# Fitting a nanobody to the strands and loops of a YopX domain

A surface that mixes acidic and oily side chains asks two things of a binder. It must cover the hydrocarbon closely enough to exclude water, yet avoid burying a carboxylate without a partner. That was the problem on this YopX protein domain-containing protein, where glutamates lay among aromatic rings and prolines.

The target sequence: MRDILFKAKRLSDGAWVEGYLYRLHDSLNPFIMLRNRHGEAYEVDPSTVCEYTGLTNRNRKKIFEGDIIRWTNWKGEQKEAPVCYDPEWNRFCVWLNGAESMGANKHLSTSGIEIISNIHDGEGGQ

The starting nanobody: QVQLVESGGGLVQPGRSLRLSCAASGYIRNTLMMAWYRQAPGKQRELVASILSPAWIGYADSVKGRFTISRDNGKNTVYLQMNSLKPEDTAVYYCNVMRSSYWGQGTQVTVSS

Backbone model:
Amino acid sequence: MRDILFKAKRLSDGAWVEGYLYRLHDSLNPFIMLRNRHGEAYEVDPSTVCEYTGLTNRNRKKIFEGDIIRWTNWKGEQKEAPVCYDPEWNRFCVWLNGAESMGANKHLSTSGIEIISNIHDGEGGQ
Amino acid sequence: QVQLVESGGGLVQPGRSLRLSCAASGYIRNTLMMAWYRQAPGKQRELVASILSPAWIGYADSVKGRFTISRDNGKNTVYLQMNSLKPEDTAVYYCNVMRSSYWGQGTQVTVSS
């Protein structure tokens, strides 16, 4: 069973924070509580909330939805694409050229995946 | 359980413009790839344009430079701006999440003199 984790940009400075997502009853925006420190939590931009896919790469970096990943396909070609959600199969995937898919997560080699950015980086800035 | 409703179609002369709207009834996950498709009579439904974010947009070759897809997450709406319309663009246009098998009624676009 994978940890239920999220990352998002905190509103104060736009930095990514990772942990447990929650909402206070009267709060406009959600919060992320860090895994590593009890009680440390930050208000985050709800539009940047990204779910942990349950996959890690060779360097033990967690792969989140919206991450732009780089890998080498079966033909030896280097590809880059954002991690998207496939609602038909209820799993994370990649879309190539906006119209193609590599298929389900179990068809991706997690050991060969590099995380180079996220779709929320560089869109509307900081 | 999000419902998508297409609108903005009509009858227009060649060279004119239309703007299609796709309104969602609820939250759409930011990593759902949204798309416009079209289907002319007797033809297979084809992908026209897709969008995940402003940096990740795709177009069919037949519409590049004439059509622009955009997404307003604040309004849960996807748009298709169709410029320089041709008779060959005549079709029912559908908005959907990529790889969804459920289709709405679409909106008819007819380009004719």

All structures and outcomes here were computed, and none was tested experimentally. Numbering runs sequentially along each chain, without an antibody scheme. Mutations always refer to the nanobody, whose binding loops are CDR1, CDR2 and CDR3. Each candidate was built on the running best, initially the starting design, which the model could not place with confidence.

## Around the target's Tyr85 and Trp95

With leucine 32 to valine in CDR1, predicted binding improved greatly. A credible complex appeared, with Val32 nestled against the target's Tyr85 and Pro87. The shorter side chain probably let the loop settle close to those rings. This candidate became the running best.

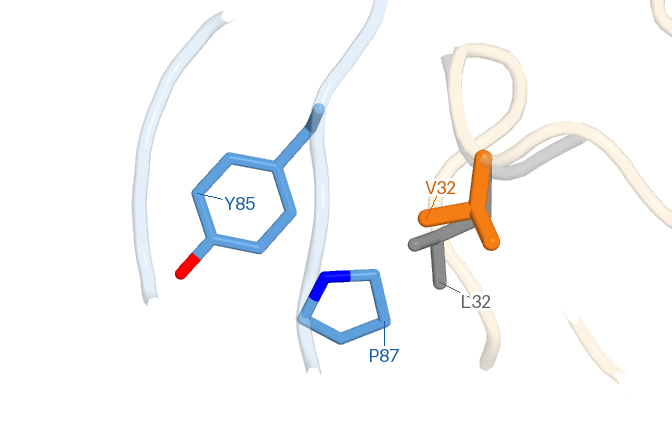
Leucine 32 to valine beside the target's Tyr85 and Pro87, with the old side chain gray, the new one orange and target residues blue. Dashes in these pictures mark polar contacts in a single prediction; some don't hold up in repeat predictions, and the text doesn't count them.

The next candidate combined asparagine 30 to serine, alanine 55 to arginine and methionine 98 to phenylalanine, and was predicted to bind more strongly. Ser30 gave up a hydrogen bond to the backbone of the target's Ser47. In CDR2, Arg55 formed a salt bridge with the target's Glu123, where alanine had found no steady partner. In CDR3, Phe98 replaced methionine against the target's Trp95. The charge pair or the aromatic pairing may have helped, but neither was isolated. All three mutations were kept.

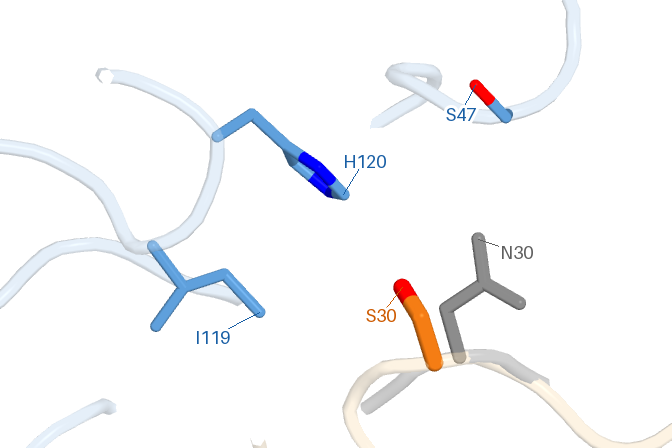
Asparagine 30 to serine, near the target's Ser47, Ile119 and His120.

Next to the running best, a variant with methionine 33 to tyrosine, arginine 55 to aspartate and phenylalanine 98 to leucine was expected to bind about equally well. Asp55 lost the salt bridge, while Leu98 stayed against the target's Trp95. Tyr33 kept methionine's contact with that tryptophan and also reached the target's Cys84 and Ala99. Broader packing may have offset the lost charge pair. The running best stood.

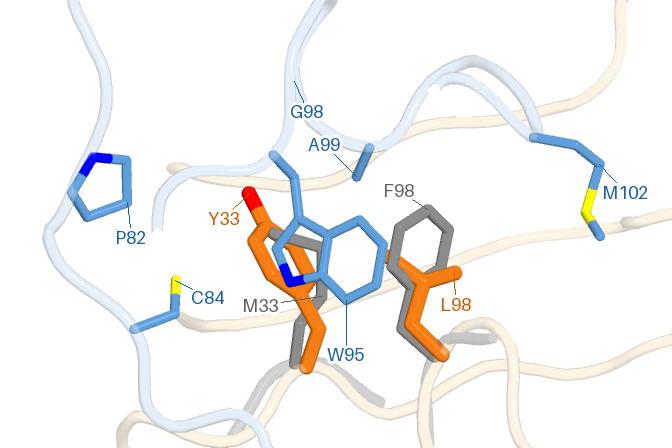
Methionine 33 to tyrosine and phenylalanine 98 to leucine, around the target's Cys84, Trp95 and Ala99.

## CDR1 and the glutamates of the site

Under arginine 29 to leucine, arginine 99 to leucine and serine 101 to lysine, predicted binding was severely impaired, and no reliable complex emerged. Arg29 had formed salt bridges with the target's Glu51 and Glu65, Arg99 had rested on its Trp95, and the binder's Ser101 had hydrogen-bonded to its Glu88. Leucine cannot pair with an acid, but any of these changes could have contributed.

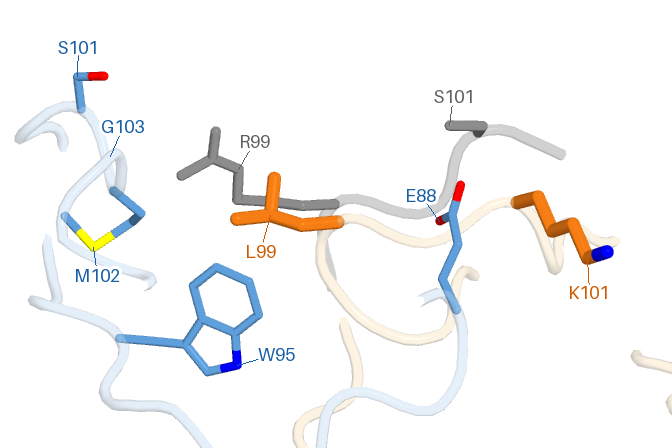
Arginine 99 to leucine and serine 101 to lysine, laid onto the earlier design's pose near the target's Glu88 and Trp95.

The candidate with valine 32 to methionine was predicted to bind more weakly than the running best. Methionine still touched the target's Tyr85 and Pro87, and the binder's Thr31 gained contact with the target's Cys84. A long, flexible chain apparently suited this spot less well than compact valine.

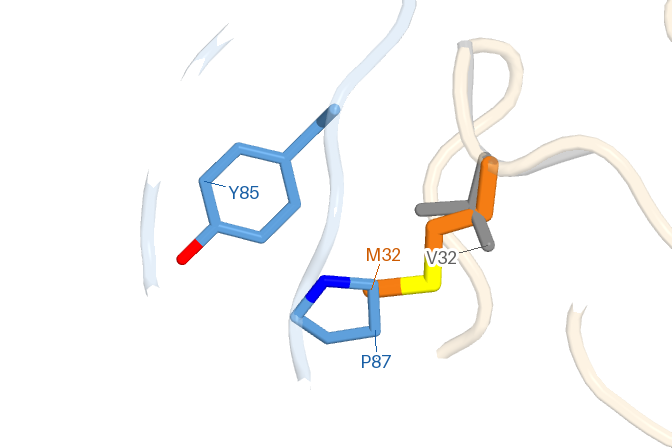
Valine 32 to methionine, against the target's Tyr85 and Pro87.

The threonine 31 to histidine variant also bound worse in the model. Histidine preserved threonine's hydrogen bonds to the target's Glu65 and the backbone of its Tyr85, and added one to its His120. The contacts did not explain the decline, though a ring may have been awkward so close to a backbone pairing.

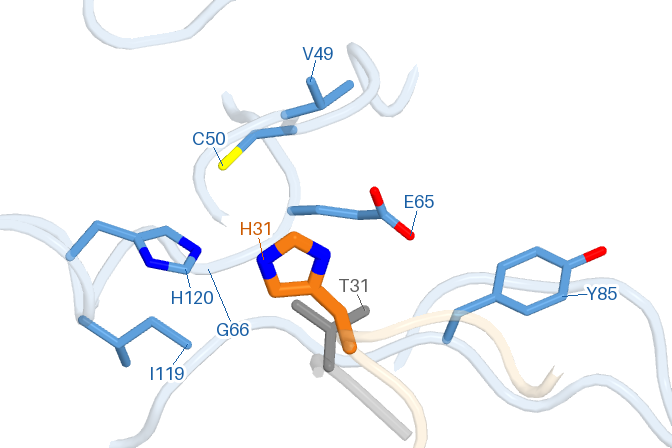
Threonine 31 to histidine, among the target's Cys50, Glu65, Tyr85 and His120.

Predicted binding was impaired by arginine 29 to lysine, arginine 55 to histidine and phenylalanine 98 to tyrosine together. Lys29 held the target's Glu65 but lost Glu51 and Tyr85, perhaps because an amine spans less than arginine's broad guanidinium group. His55 gave up the salt bridge to the target's Glu123, and Tyr98 moved from its Trp95 to Ala99.

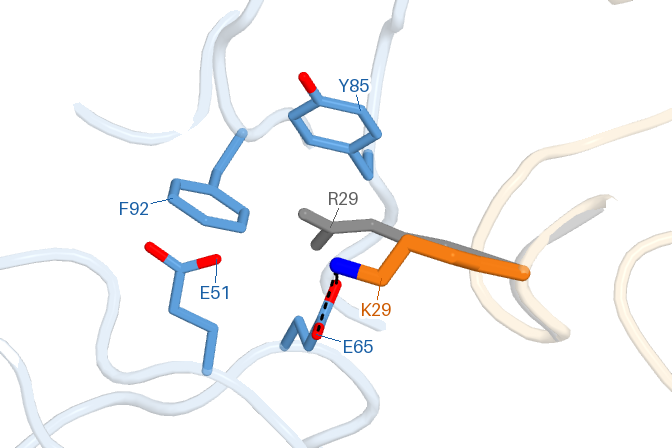
Arginine 29 to lysine, with the target's Glu51, Glu65 and Tyr85.

A candidate carrying arginine 29 to phenylalanine, proline 54 to arginine and arginine 99 to valine was predicted to bind far more weakly. The model could no longer place it reliably. Pro54 had lacked a steady partner, although it may have shaped CDR2. Once again, replacing both Arg29 and Arg99 with hydrophobic residues coincided with losing the complex.

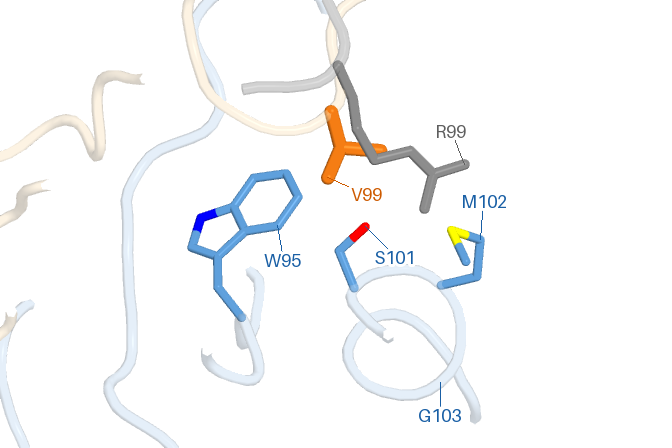
Arginine 99 to valine, near the target's Trp95 and Met102.

Compared with the running best, the reversion of valine 32 to leucine bound far worse in the prediction. Leucine still met the target's Tyr85 and Pro87, but the nanobody shifted. Its Val97 left Pro87 and its Ser101 let go of Glu88, despite new salt bridges from Arg99 to the target's Asp86 and Glu88. One extra carbon, with the branch farther out, seemed enough to unseat CDR3.

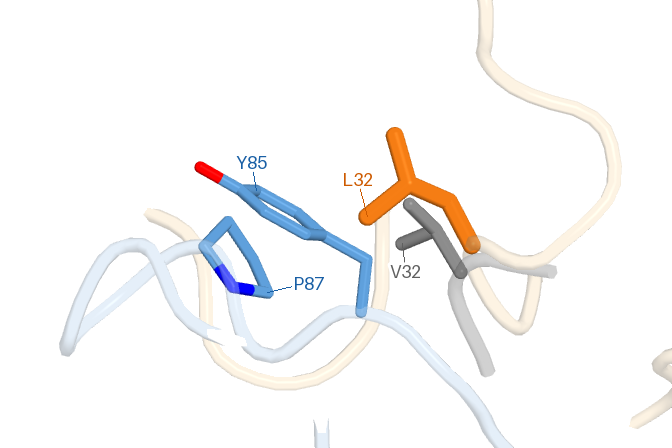
Valine 32 to leucine, beside the target's Tyr85 and Pro87.

## From the target's Pro87 to its C-terminal tail

With valine 32 to isoleucine, arginine 55 to aspartate and phenylalanine 98 to leucine, computed binding was impaired. Ile32 kept valine's partners, but Asp55 lost the salt bridge and Leu98 had no lasting contact. The binder's Arg99 also came near the target's like-charged Arg91. The same Asp55 and Leu98 had been tolerated alongside Tyr33, so either isoleucine's bulk or the missing tyrosine could have mattered.

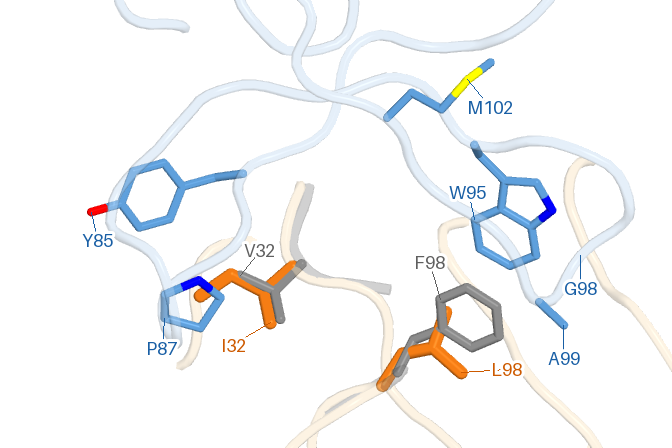
Valine 32 to isoleucine and phenylalanine 98 to leucine, with the target's Tyr85, Pro87 and Trp95.

The combination of leucine 52 to methionine, proline 54 to glycine and serine 100 to asparagine was expected to bind more weakly. Met52 added the target's Ile119 to leucine's partners, Pro82 and Cys84. Gly54 only grazed the target's tail, and Asn100, like serine, only brushed its Glu88. The pose moved, possibly because glycine loosened CDR2.

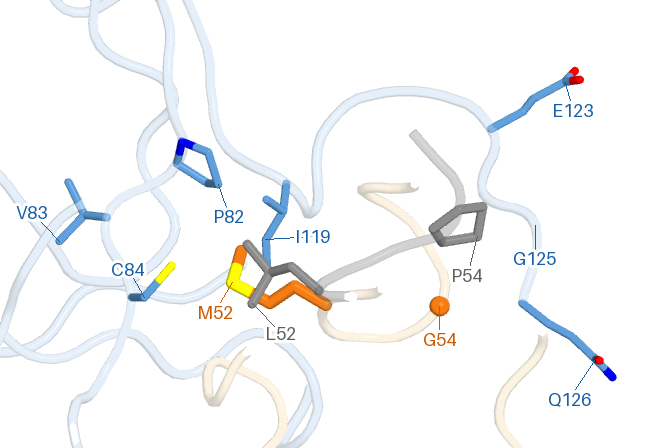
Leucine 52 to methionine and proline 54 to glycine, near the target's Pro82, Cys84, Ile119 and Gly125.

Against the running best, a variant with threonine 31 to arginine, valine 32 to isoleucine and arginine 55 to lysine was modelled as binding far worse. It had no dependable placement. Ile32 had previously allowed a complex and lysine kept the charge at 55, so suspicion fell on Arg31, which may have crowded the backbone pairing with the target's Tyr85.

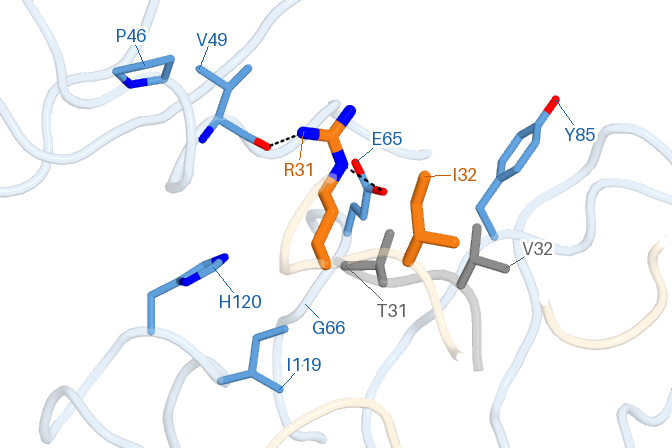
Threonine 31 to arginine and valine 32 to isoleucine, near the target's Glu65, Tyr85 and His120.

Predicted binding declined under serine 30 to threonine, phenylalanine 98 to tryptophan and serine 101 to aspartate. Thr30 gained a hydrogen bond to the target's His120, but the pose shifted and Trp98 left the target's Trp95 for the stretch around Ala99. Asp101 lost serine's hydrogen bonds to the target's Glu88, plausibly because the carboxylates repelled each other.

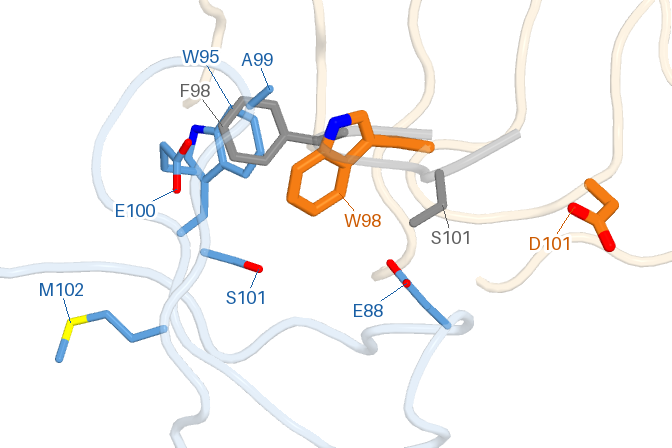
Phenylalanine 98 to tryptophan and serine 101 to aspartate, with the target's Glu88, Trp95 and Ala99.

The serine 30 to glutamine candidate was predicted to bind about as strongly as the running best and was not adopted. Where serine had skimmed the target, glutamine hydrogen-bonded to the backbone of its Ser47. At an interface edge, such a bond may simply replace one with water.

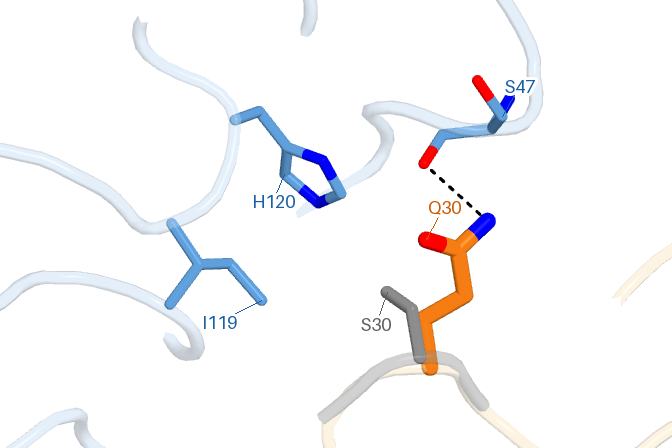
Serine 30 to glutamine, near the target's Ser47, Ile119 and His120.

A variant with arginine 29 to phenylalanine, methionine 33 to tyrosine and valine 97 to isoleucine bound worse by prediction. Phe29 could form no salt bridges and hardly reached the target's Glu65. Tyr33 spread across its Cys84, Trp95 and Met102, but the nanobody moved, with Ile97 losing the target's Pro87 and Ser101 losing its Glu88. A complex could evidently form without Arg29, though a less favorable one here.

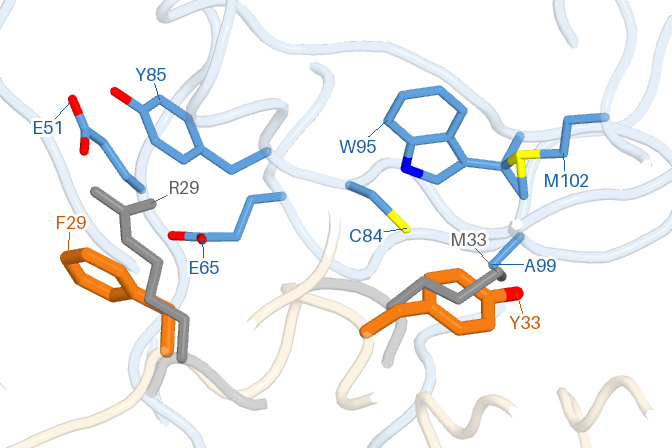
Arginine 29 to phenylalanine and methionine 33 to tyrosine, with the target's Glu51, Glu65, Cys84 and Trp95.

## CDR2 and the strand around the target's Cys84

With isoleucine 57 to threonine, predicted binding was essentially preserved. Neither side chain made steady contact with the target, which probably explained the indifference. The running best kept isoleucine.

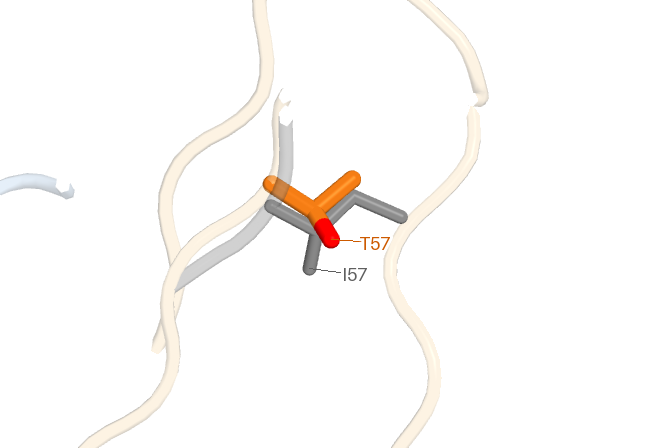
Isoleucine 57 to threonine, with no target residue close enough to draw.

The candidate with threonine 31 to serine, leucine 52 to valine and arginine 55 to histidine was predicted to bind more strongly. Ser31 kept threonine's interactions, touched the target's Cys84 and added a hydrogen bond to the backbone of its Tyr85. Val52 retained the target's Pro82 and Cys84 and gained Ile119. His55 lost the salt bridge to the target's Glu123, which the binder's Pro54 now leaned against. Smaller side chains may have allowed a closer approach, although no single mutation could be credited. This became the running best.

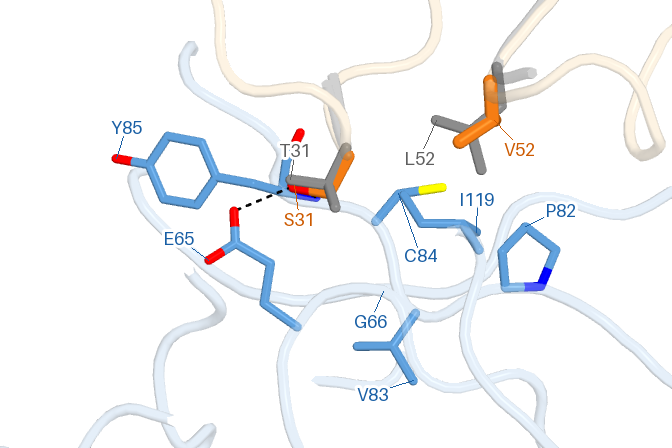
Threonine 31 to serine and leucine 52 to valine, with the target's Glu65, Pro82, Cys84, Tyr85 and Ile119.

Next to that design, a variant with serine 31 to threonine, methionine 33 to proline and valine 52 to leucine was expected to bind worse. Thr31 lost the extra hydrogen bond, and Leu52 traded the target's Cys84 for Trp95. Pro33 touched both of those residues, but the binder's Trp56 left the target's Glu80 and its Arg99 left Trp95. Restored bulk or proline's rigid backbone may have disturbed the fit.

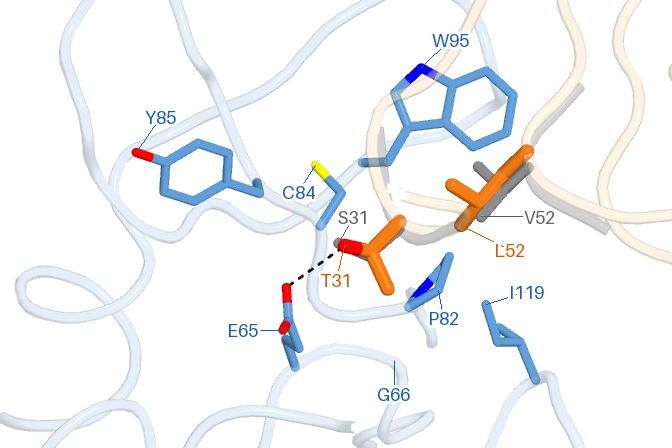
Serine 31 to threonine and valine 52 to leucine, with the target's Glu65, Cys84, Tyr85 and Trp95.

Under serine 31 to threonine, histidine 55 to arginine and serine 100 to asparagine, predicted binding was sharply impaired. Thr31 again lacked the extra hydrogen bond, Arg55 did not recover its salt bridge, and Asn100 stayed marginal. The binder's Val52, Pro54 and Arg99 lost the target's Ile119, Glu123 and Trp95, respectively. Thr31 and Arg55 had both served in an earlier running best, so their value seemed to depend on context.

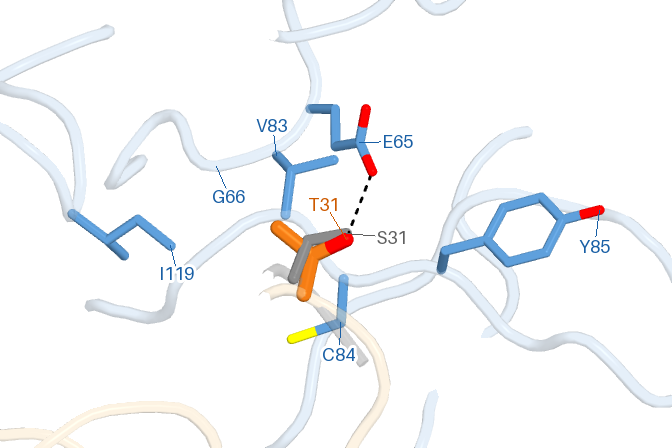
Serine 31 to threonine, beside the target's Glu65, Cys84 and Tyr85.

## The whole interface

The best design overall carried Ser30, Ser31, Val32, Val52, His55 and Phe98 in place of the starting residues. It was predicted to bind far better than the start, with moderate confidence in the interface.

Its sequence: QVQLVESGGGLVQPGRSLRLSCAASGYIRSSVMMAWYRQAPGKQRELVASIVSPHWIGYADSVKGRFTISRDNGKNTVYLQMNSLKPEDTAVYYCNVFRSSYWGQGTQVTVSS

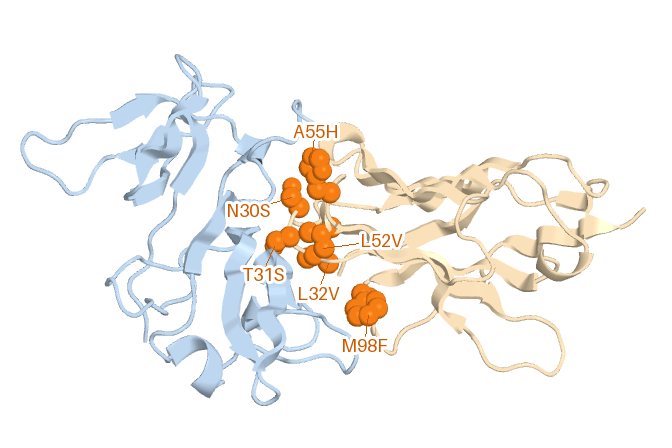
The final complex, with the target pale blue, the binder pale orange and side chains that differ from the start as orange spheres.

The predictions favored a compact CDR1 against the target's strand. Valine at binder position 32, fitted to the target's Tyr85 and Pro87, had the clearest support from single mutations. Beside it, they favored a small hydroxyl side chain at 31 for the target's Glu65 and Tyr85 backbone, and arginine at 29 to span its Glu51 and Glu65.

Elsewhere, the evidence came from combined mutations and modelled contacts. In CDR2, the preferred design set valine at 52 against the target's Pro82, Cys84 and Ile119, proline at 54 against Glu123, and tryptophan at 56 across Ile68 and Glu80 through Pro82. The binder's Met33, Phe98 and Arg99 covered the target's Trp95, its Val97 met Pro87, and its Ser101 offered a neutral hydrogen-bonding partner to Glu88.

Binder positions 30 and 57 had some latitude, and a salt bridge from 55 was dispensable. The predictions argued against extra bulk at 31 or 32, against replacing Arg29 and Arg99 with hydrophobic residues, and, more tentatively, against an acid facing the target's Glu88.